The target is a cation transporter from Gammaproteobacteria, possibly a single domain of it.

Target sequence: MNKEPSSPCACSGGNGQQTACASEQASTETTVFHVSNMDCRNEEALVRRTLEGMPGVERLLFDLPQRLLTISHREVSADALEQALNSVGMKAQAFRD

Starting nanobody binder, numbered sequentially along the chain: QVQLQESGGGVVGPGGSLRLACAFSGRTLLIAAIAWFRQTPGEERDFVAAINWFFGDISYGDFVEGRFTITRDNAKNTVNLQMNFLKPEDTADYYCAARLVQRPRGEYDYWGQGTQVTVSS

Co-folded model of the target and the binder:
Amino acid sequence: MNKEPSSPCACSGGNGQQTACASEQASTETTVFHVSNMDCRNEEALVRRTLEGMPGVERLLFDLPQRLLTISHREVSADALEQALNSVGMKAQAFRD
Amino acid sequence: QVQLQESGGGVVGPGGSLRLACAFSGRTLLIAAIAWFRQTPGEERDFVAAINWFFGDISYGDFVEGRFTITRDNAKNTVNLQMNFLKPEDTADYYCAARLVQRPRGEYDYWGQGTQVTVSS
């Protein structure tokens, strides 16, 4: 069974040559937050409600046992997402390189 | 930081199958995507397949034509490439690579050492 990816595989290498590409568009990013006070379904619901109202937030993945939130986003920065989470009382810190 | 190691390469006849594995370790929460590339001597690397680590989105290079399947195993921190119906043209060194979170499309920062796949006619 052949599957077509949801995103085109077209990328630039460091020198402009065709190179490996991610399945995402160039502006799409993935950010992982540790949210230390996200303990239960109530906090998850608050976070989901807050972020789903923001343009550019595409997908959310929650790991409550580890207090992790993974966000697929475009046209909104990780800093803006962090600020939105903090504004509703979540203690969020992004994992950064 | 992030360490990658390929395995599963070898020699096979045309129409045969091989299963490559890419094991990764280190700061794995920083990994947004894992991809496979291949390279023959004197040529640029060709994109084979990629998988978004968290969300599971998959893409393949055009030459794959449905013959290869990329999968992930979150519990073992591995990504596998099942290669079926192999052709002599598939002979190459196969590399896995990792793209980190918040990196632009197509930028892969960490690379394995490669595993050779040879399809003898």

Every structure and effect on binding described here came from computation, and none was measured in an experiment.

## Variant 1: Asn52 to Asp, Arg105 to Glu

Mutating the binder's Asn52 to Asp in CDR2 and Arg105 to Glu in CDR3 strengthened the modelled interaction. Position 52 only grazed the target before and after. Arg105 had rested against target Ala26, whereas Glu105 packed on target Thr28 and formed a backbone-to-backbone hydrogen bond with it. The pose shifted, and binder Phe55 lost contact with target Ile71. The new backbone pairing may have helped, but neither mutation was tested alone. Both entered the baseline.

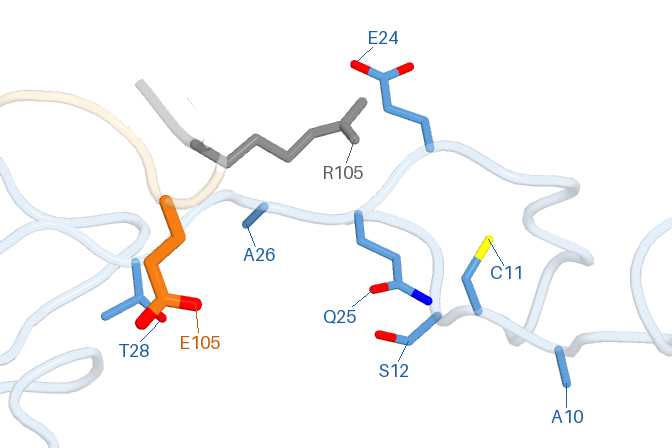
Arg105 to Glu, with the old side chain in gray, the new one in orange and target residues, including Ala26 and Thr28, in blue. Dashes in these pictures mark polar contacts in a single prediction; the description keeps to bonds found in a majority of the models.

## Variant 2: Phe54 to Tyr

Predicted affinity increased when Phe54 in CDR2 became Tyr. Phe54 had packed on the target's strand residues Thr30, Val32 and Thr70, and Tyr54 exchanged Thr30 for Leu61. Binder Leu29 gained contacts with target Leu68 and Phe95, and binder Phe55 regained target Ile71. The added hydroxyl had no evident hydrogen-bond partner, so better seating of the ring on this largely nonpolar patch seemed the likelier explanation. Tyr54 was kept.

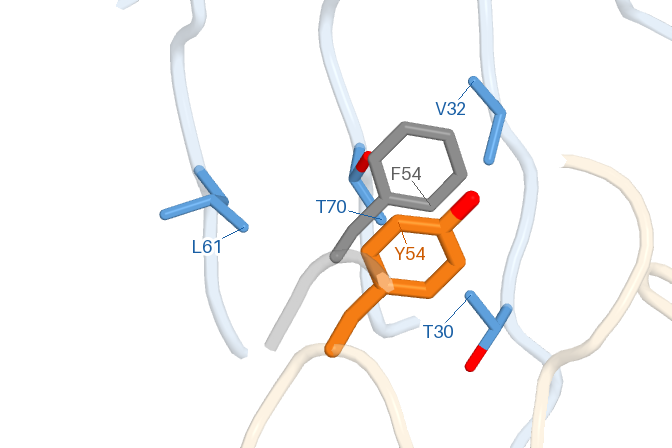
Phe54 to Tyr beside target Thr30, Val32, Leu61 and Thr70.

## Variant 3: Arg103 to Gln

Changing Arg103 to Gln in CDR3 left predicted affinity about the same. Both side chains merely brushed target Thr28 and Glu29, suggesting that the positive charge contributed little despite the nearby acid. Binder Leu29 lost contact with target Leu68 at no evident cost. The baseline kept Arg103.

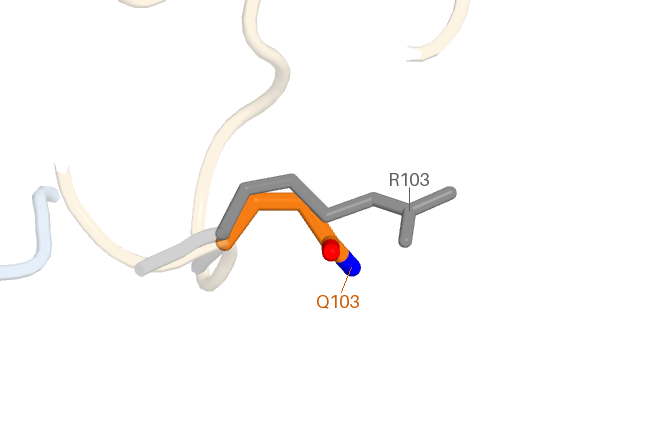
Arg103 to Gln, with no target residue near enough to be drawn.

## Variant 4: Tyr54 to Pro, Glu105 to Ala

Together, Tyr54 to Pro and Glu105 to Ala made the modelled interaction much weaker. Of target Val32, Leu61 and Thr70, which the tyrosine had covered, proline reached only Thr70. Glu105 lay only loosely against target Ser27 and Thr28 in this baseline, and Ala105 grazed target Lys3 instead. The pose moved, separating binder Ala32 from target Thr30 and binder Gln102 from target Thr31. Losing the aromatic ring and constraining the CDR2 backbone could explain the drop, though the alanine may have contributed. Neither mutation was kept.

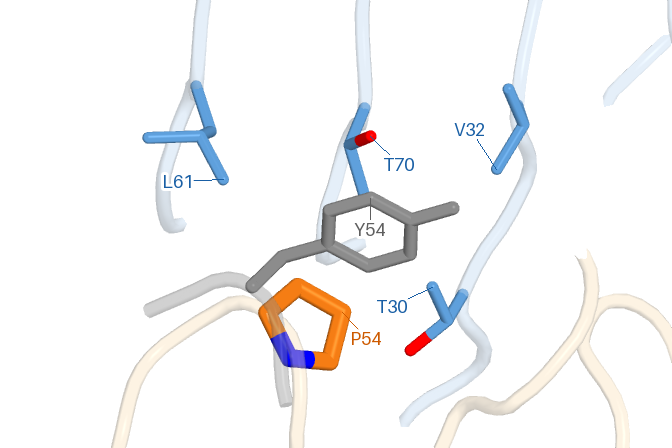
Tyr54 to Pro against target Thr30, Val32, Leu61 and Thr70.

## Variant 5: Leu30 to Ile

The predicted effect of Leu30 to Ile in CDR1 was neutral. Leucine had packed on target Phe95, while isoleucine packed on Asp97 in the same target loop. Binder Leu29 also came away from target Leu68. The loop appeared to accept either shape of this medium-sized aliphatic side chain, and Leu30 stayed in the baseline.

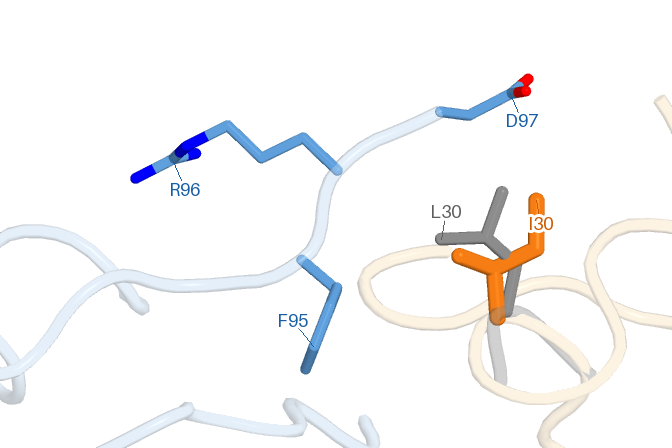
Leu30 to Ile near target Phe95, Arg96 and Asp97.

## Variant 6: Gln102 to Asp

With Gln102 mutated to Asp in CDR3, predicted affinity decreased sharply. Glutamine had paired its backbone with that of target Thr30, packed on target Thr31 and hydrogen-bonded to the backbone of target Phe95. Aspartate retained only the backbone pairing. It is shorter and has no side-chain hydrogen-bond donor, so it probably could not bridge to the Phe95 loop, and its charge may have been poorly accommodated. Gln102 was retained.

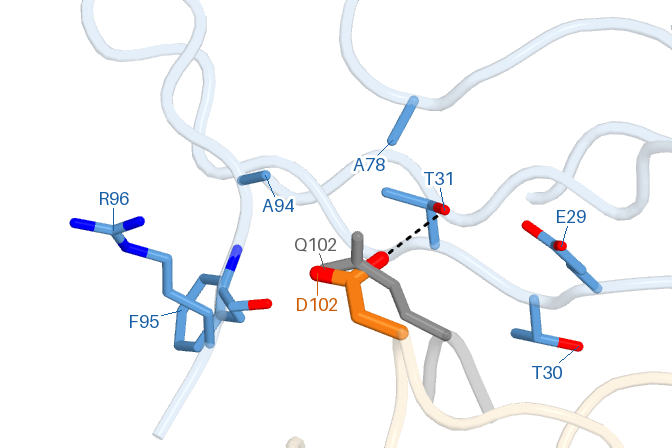
Gln102 to Asp among target residues including Thr30, Thr31 and Phe95.

## Variant 7: Leu29 to Phe

Leu29 to Phe in CDR1 had a negative predicted effect. Leucine had touched both Leu68 and Phe95 of the target, but phenylalanine kept only Phe95, and binder Val101 lost its packing on target Thr30. Since the Leu68 contact had vanished harmlessly in other variants, the bulkier ring more likely did its damage by disturbing neighbouring packing. The mutation was dropped.

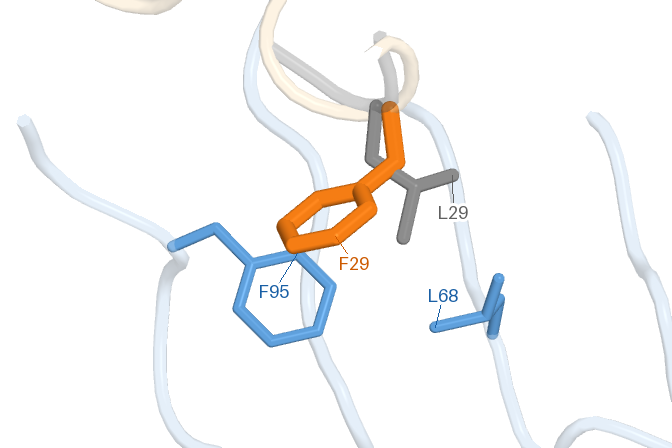
Leu29 to Phe beside target Leu68 and Phe95.

## Variant 8: Gln102 to Ser

The modelled interaction weakened when Gln102 became Ser. Like aspartate, serine preserved the backbone bond to target Thr30 but gave up both the packing on target Thr31 and the hydrogen bond to target Phe95. The pose shifted, and binder Leu29 left target Leu68. A loss with a neutral residue suggested that glutamine's reach mattered, with aspartate's charge perhaps explaining its larger penalty. The baseline was unchanged.

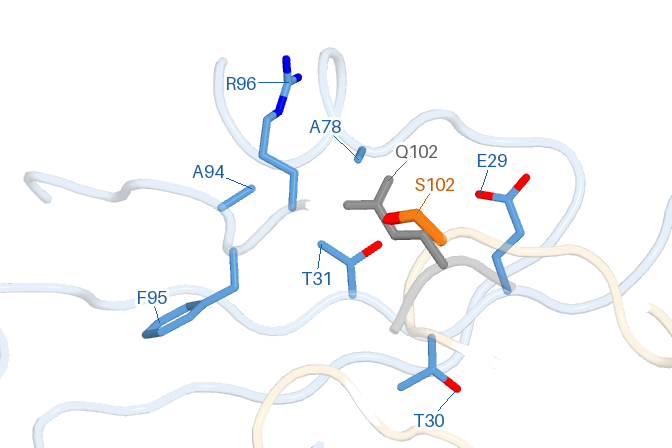
Gln102 to Ser, shown with target Thr30, Thr31, Phe95 and their neighbours.

## Variant 9: Arg99 to Asn

Replacing Arg99 with Asn in CDR3 produced a large increase in predicted affinity. Neither residue made steady contact with the target. Elsewhere, the target's N-terminal segment settled against the binder, with its Lys3 on binder Ala33 and Ala50 and its Pro5 on binder Phe37, while binder Leu29 lost target Leu68. Removing a long, positive side chain may have made the surface more hospitable to that lysine, or altered how CDR3 sat. Asn99 joined the baseline.

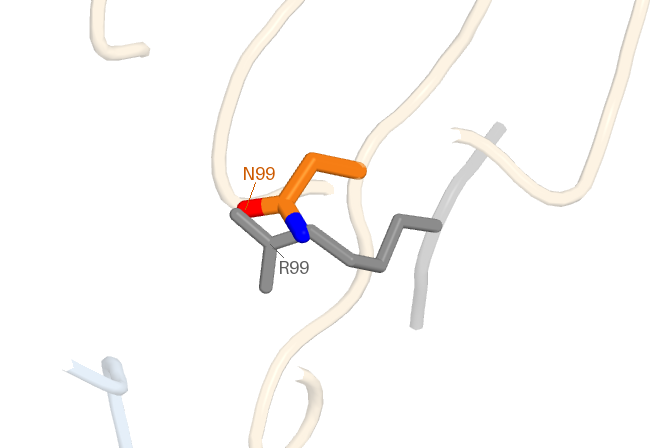
Arg99 to Asn, with no target residue within drawing range.

## Variant 10: Asp57 to Leu

Asp57 to Leu in CDR2 decreased predicted affinity. Aspartate had formed a salt bridge with target Arg59 and packed on target Met1. Leucine still lay against Arg59 but could not complement its charge, a likely source of the loss. Binder Ala33, Phe37 and Phe47 also lost their respective contacts with target Lys3, Pro5 and Glu4. Asp57 was kept.

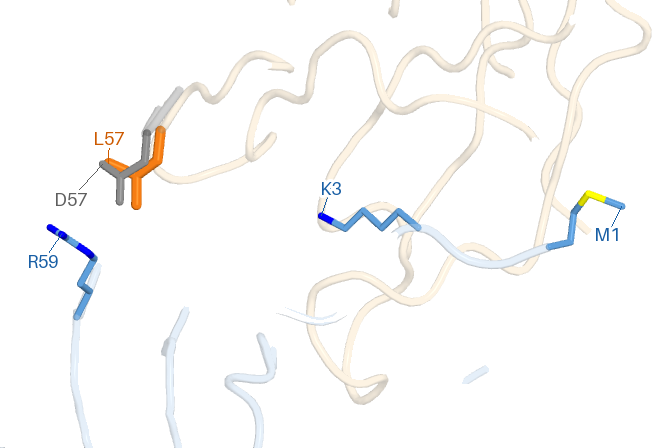
Asp57 to Leu near target Met1, Lys3 and Arg59.

## Variant 11: Tyr108 to Ala

For Tyr108 to Ala in CDR3, the predicted effect was strongly negative. Tyrosine had hydrogen-bonded to the backbone of target Lys3 and packed on target Pro5, whereas alanine only skimmed target Met1. Binder Phe37 and Phe47 lost their N-terminal contacts, and binder Ala32 left target Thr30. The ring may have both held the target's N-terminus and supported the shape of CDR3. The baseline retained Tyr108.

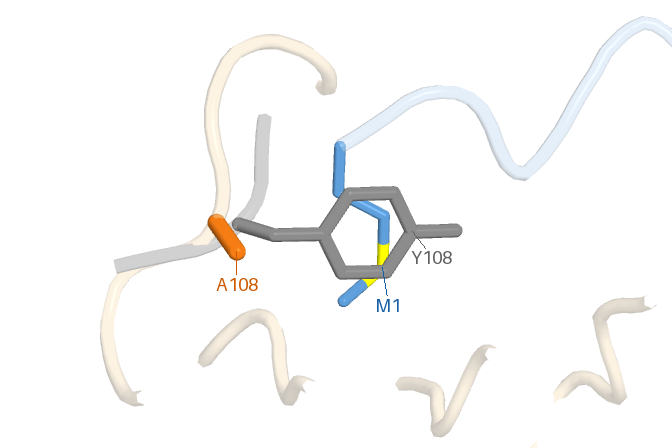
Tyr108 to Ala near target Met1, with the old binder laid onto the new pose.

## Variant 12: Asp52 to Tyr, Phe55 to Thr

Combining Asp52 to Tyr with Phe55 to Thr in CDR2 greatly weakened the modelled interaction. The variant could not be placed reliably on the target, so its contacts were unknown. In the baseline, Asp52 had made a salt bridge with target Lys3, and Phe55 had spread across target Arg59, Leu61, Thr70, Ile71 and Ser72. Losing the charge pair, the broad aromatic contact or both could have been responsible. Both mutations were discarded.

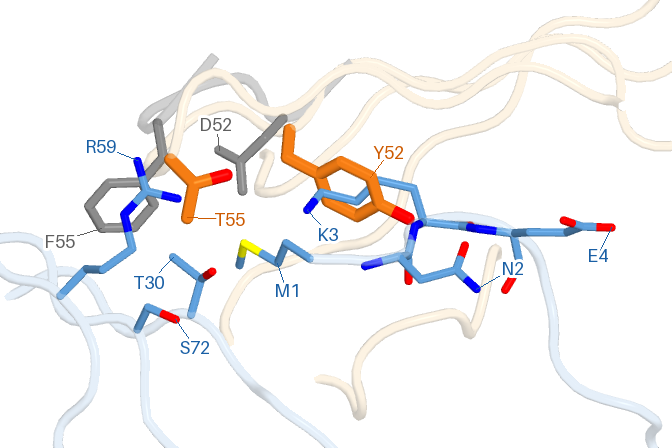
Phe55 to Thr and Asp52 to Tyr, laid onto the earlier pose, near target residues including Lys3, Arg59 and Ser72.

## Variant 13: Arg27 to Lys

Predicted affinity hardly moved with Arg27 to Lys in CDR1. Arginine had hydrogen-bonded to the backbone of target Arg96, while lysine found no stable partner. That bond apparently added little, as is common for exposed polar contacts that compete with water. Arg27 remained.

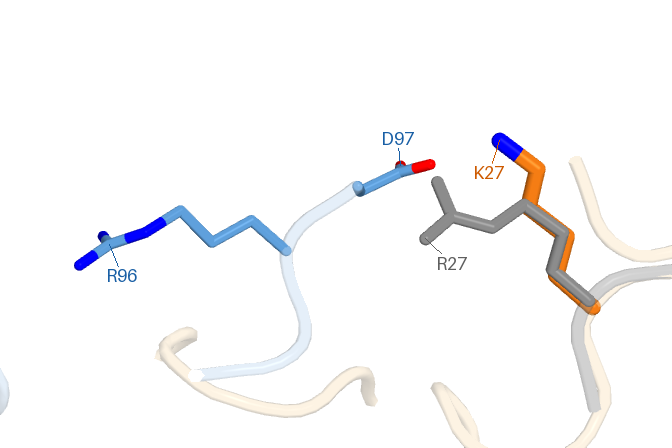
Arg27 to Lys beside target Arg96 and Asp97.

## Variant 14: Leu100 to His

Mutating Leu100 to His in CDR3 gave a weaker modelled interaction. Both residues packed on target Asp97, and histidine added a hydrogen bond to it, so the contacts alone did not explain the decline. The new bond may not have repaid the cost of stripping water from a polar ring. Leu100 was retained.

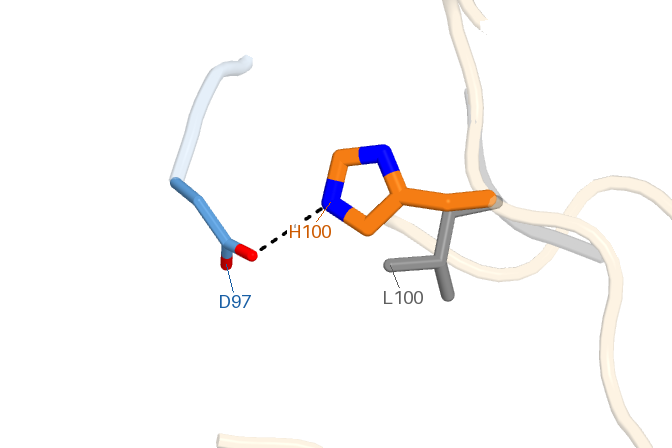
Leu100 to His against target Asp97.

## Variant 15: Trp53 to Leu

Trp53 to Leu in CDR2 had a positive predicted effect. Neither side chain engaged the target consistently, and the only noted difference was that binder Glu105 stopped packing on target Met1. The contacts therefore left the gain unexplained, although a smaller residue might have let neighbouring Tyr54 and Phe55 settle more easily. Leu53 was carried into the baseline.

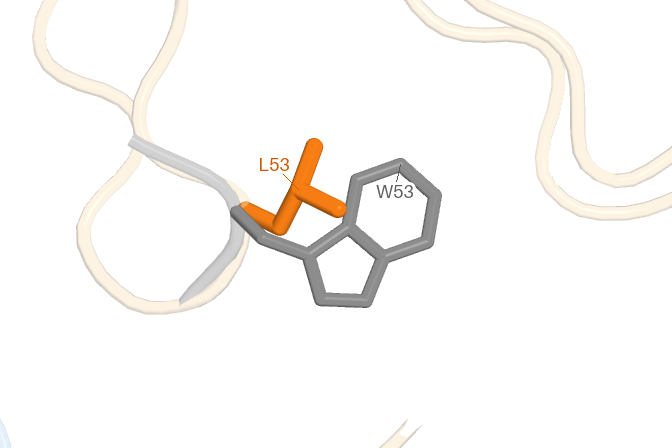
Trp53 to Leu, with no target residue close enough to appear.

## Variant 16: Ala32 to Thr, Asp57 to Glu

The modelled interaction was essentially unchanged by Ala32 to Thr in CDR1 together with Asp57 to Glu in CDR2. Thr32 packed on target Thr30 as alanine had, and Glu57 preserved the salt bridge to target Arg59. In a shifted pose, binder Gln102 traded a hydrogen bond with target Arg96 for one with target Thr31, while binder Phe55 and Val101 lost target Ile71 and Thr30, respectively. Either acid seemed workable at position 57, though the two mutations could have offset each other. Neither was adopted.

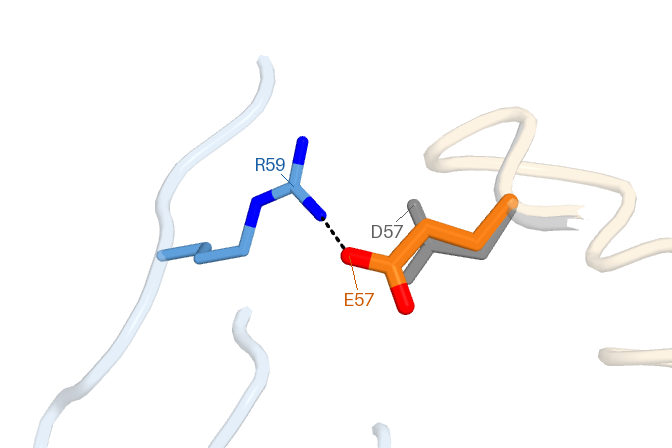
Asp57 to Glu facing target Arg59, with the old binder laid onto the new pose.

## Variant 17: Leu30 to Ala, Phe55 to Tyr

Predicted affinity fell steeply with Leu30 to Ala and Phe55 to Tyr, and no dependable pose emerged. Leu30 had packed along target Phe95, Arg96 and Asp97, while Phe55 had covered target Arg59 to Leu61 and Thr70 to Ser72. Alanine would remove most of the first contact, and a hydroxyl might crowd the second, but their effects could not be separated. The baseline stood.

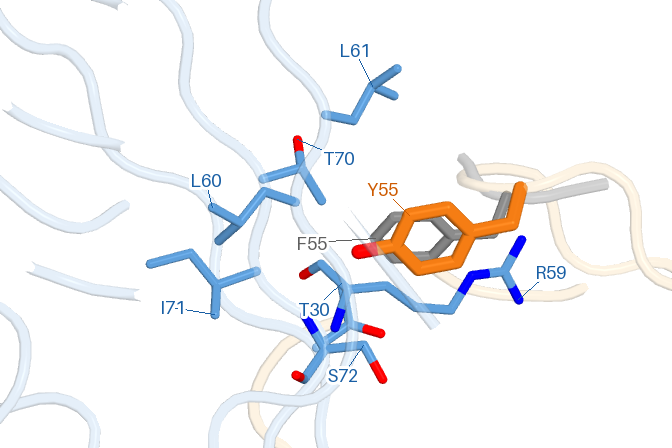
Phe55 to Tyr, laid onto the earlier pose, over target residues including Arg59, Leu61, Thr70 and Ser72.

## The final design

Variant 15 was the best overall, carrying Asn52 to Asp, Trp53 to Leu, Phe54 to Tyr, Arg99 to Asn and Arg105 to Glu. Its predicted affinity was far higher than that of the starting design, and its interface was modelled with confidence.

Final sequence: QVQLQESGGGVVGPGGSLRLACAFSGRTLLIAAIAWFRQTPGEERDFVAAIDLYFGDISYGDFVEGRFTITRDNAKNTVNLQMNFLKPEDTADYYCAANLVQRPEGEYDYWGQGTQVTVSS

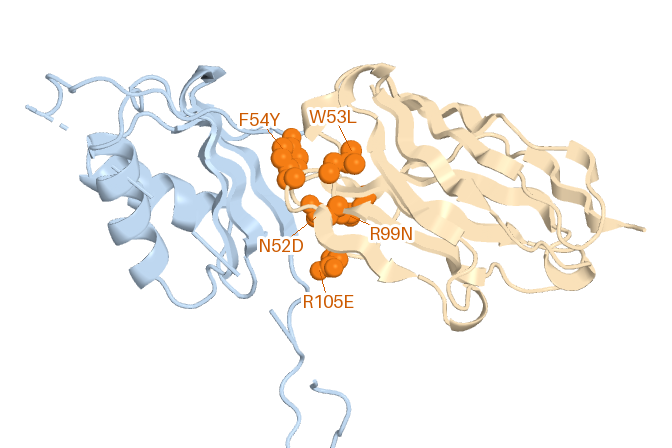
The whole final complex, with the target in pale blue, the binder in pale orange and side chains that differ from the start as orange spheres.

## What the predictions favored

The predictions favored aromatic CDR2 residues on the target's strands: Tyr54 over target Val32, Leu61 and Thr70, and Phe55 across target Arg59 to Leu61 and Thr70 to Ser72. Beside them, binder position 57 did best as an acid paired with target Arg59. In CDR3, Gln102 bonded to the backbone of target Thr30 and reached target Thr31, Ala78, Phe95 and Arg96, while Glu105 extended the backbone pairing to target Thr28. The target's Phe95 to Asp97 loop suited aliphatic partners: Leu29, Leu or Ile at binder position 30, and Leu100.

Outside the final contacts, the predictions preferred the smaller Asn99 and Leu53 and supported keeping Tyr108. Contacts with the target's N-terminus were not a steady part of the final interface, making them an uncertain foundation for further design.

The binder changes to avoid, by these predictions, were shortening Gln102, removing the charge at 57, enlarging Leu29 to Phe, putting His at 100 and truncating Tyr108. Replacing Tyr54 with Pro or Phe55 with Thr or Tyr also looked risky, although each was tested only alongside another mutation.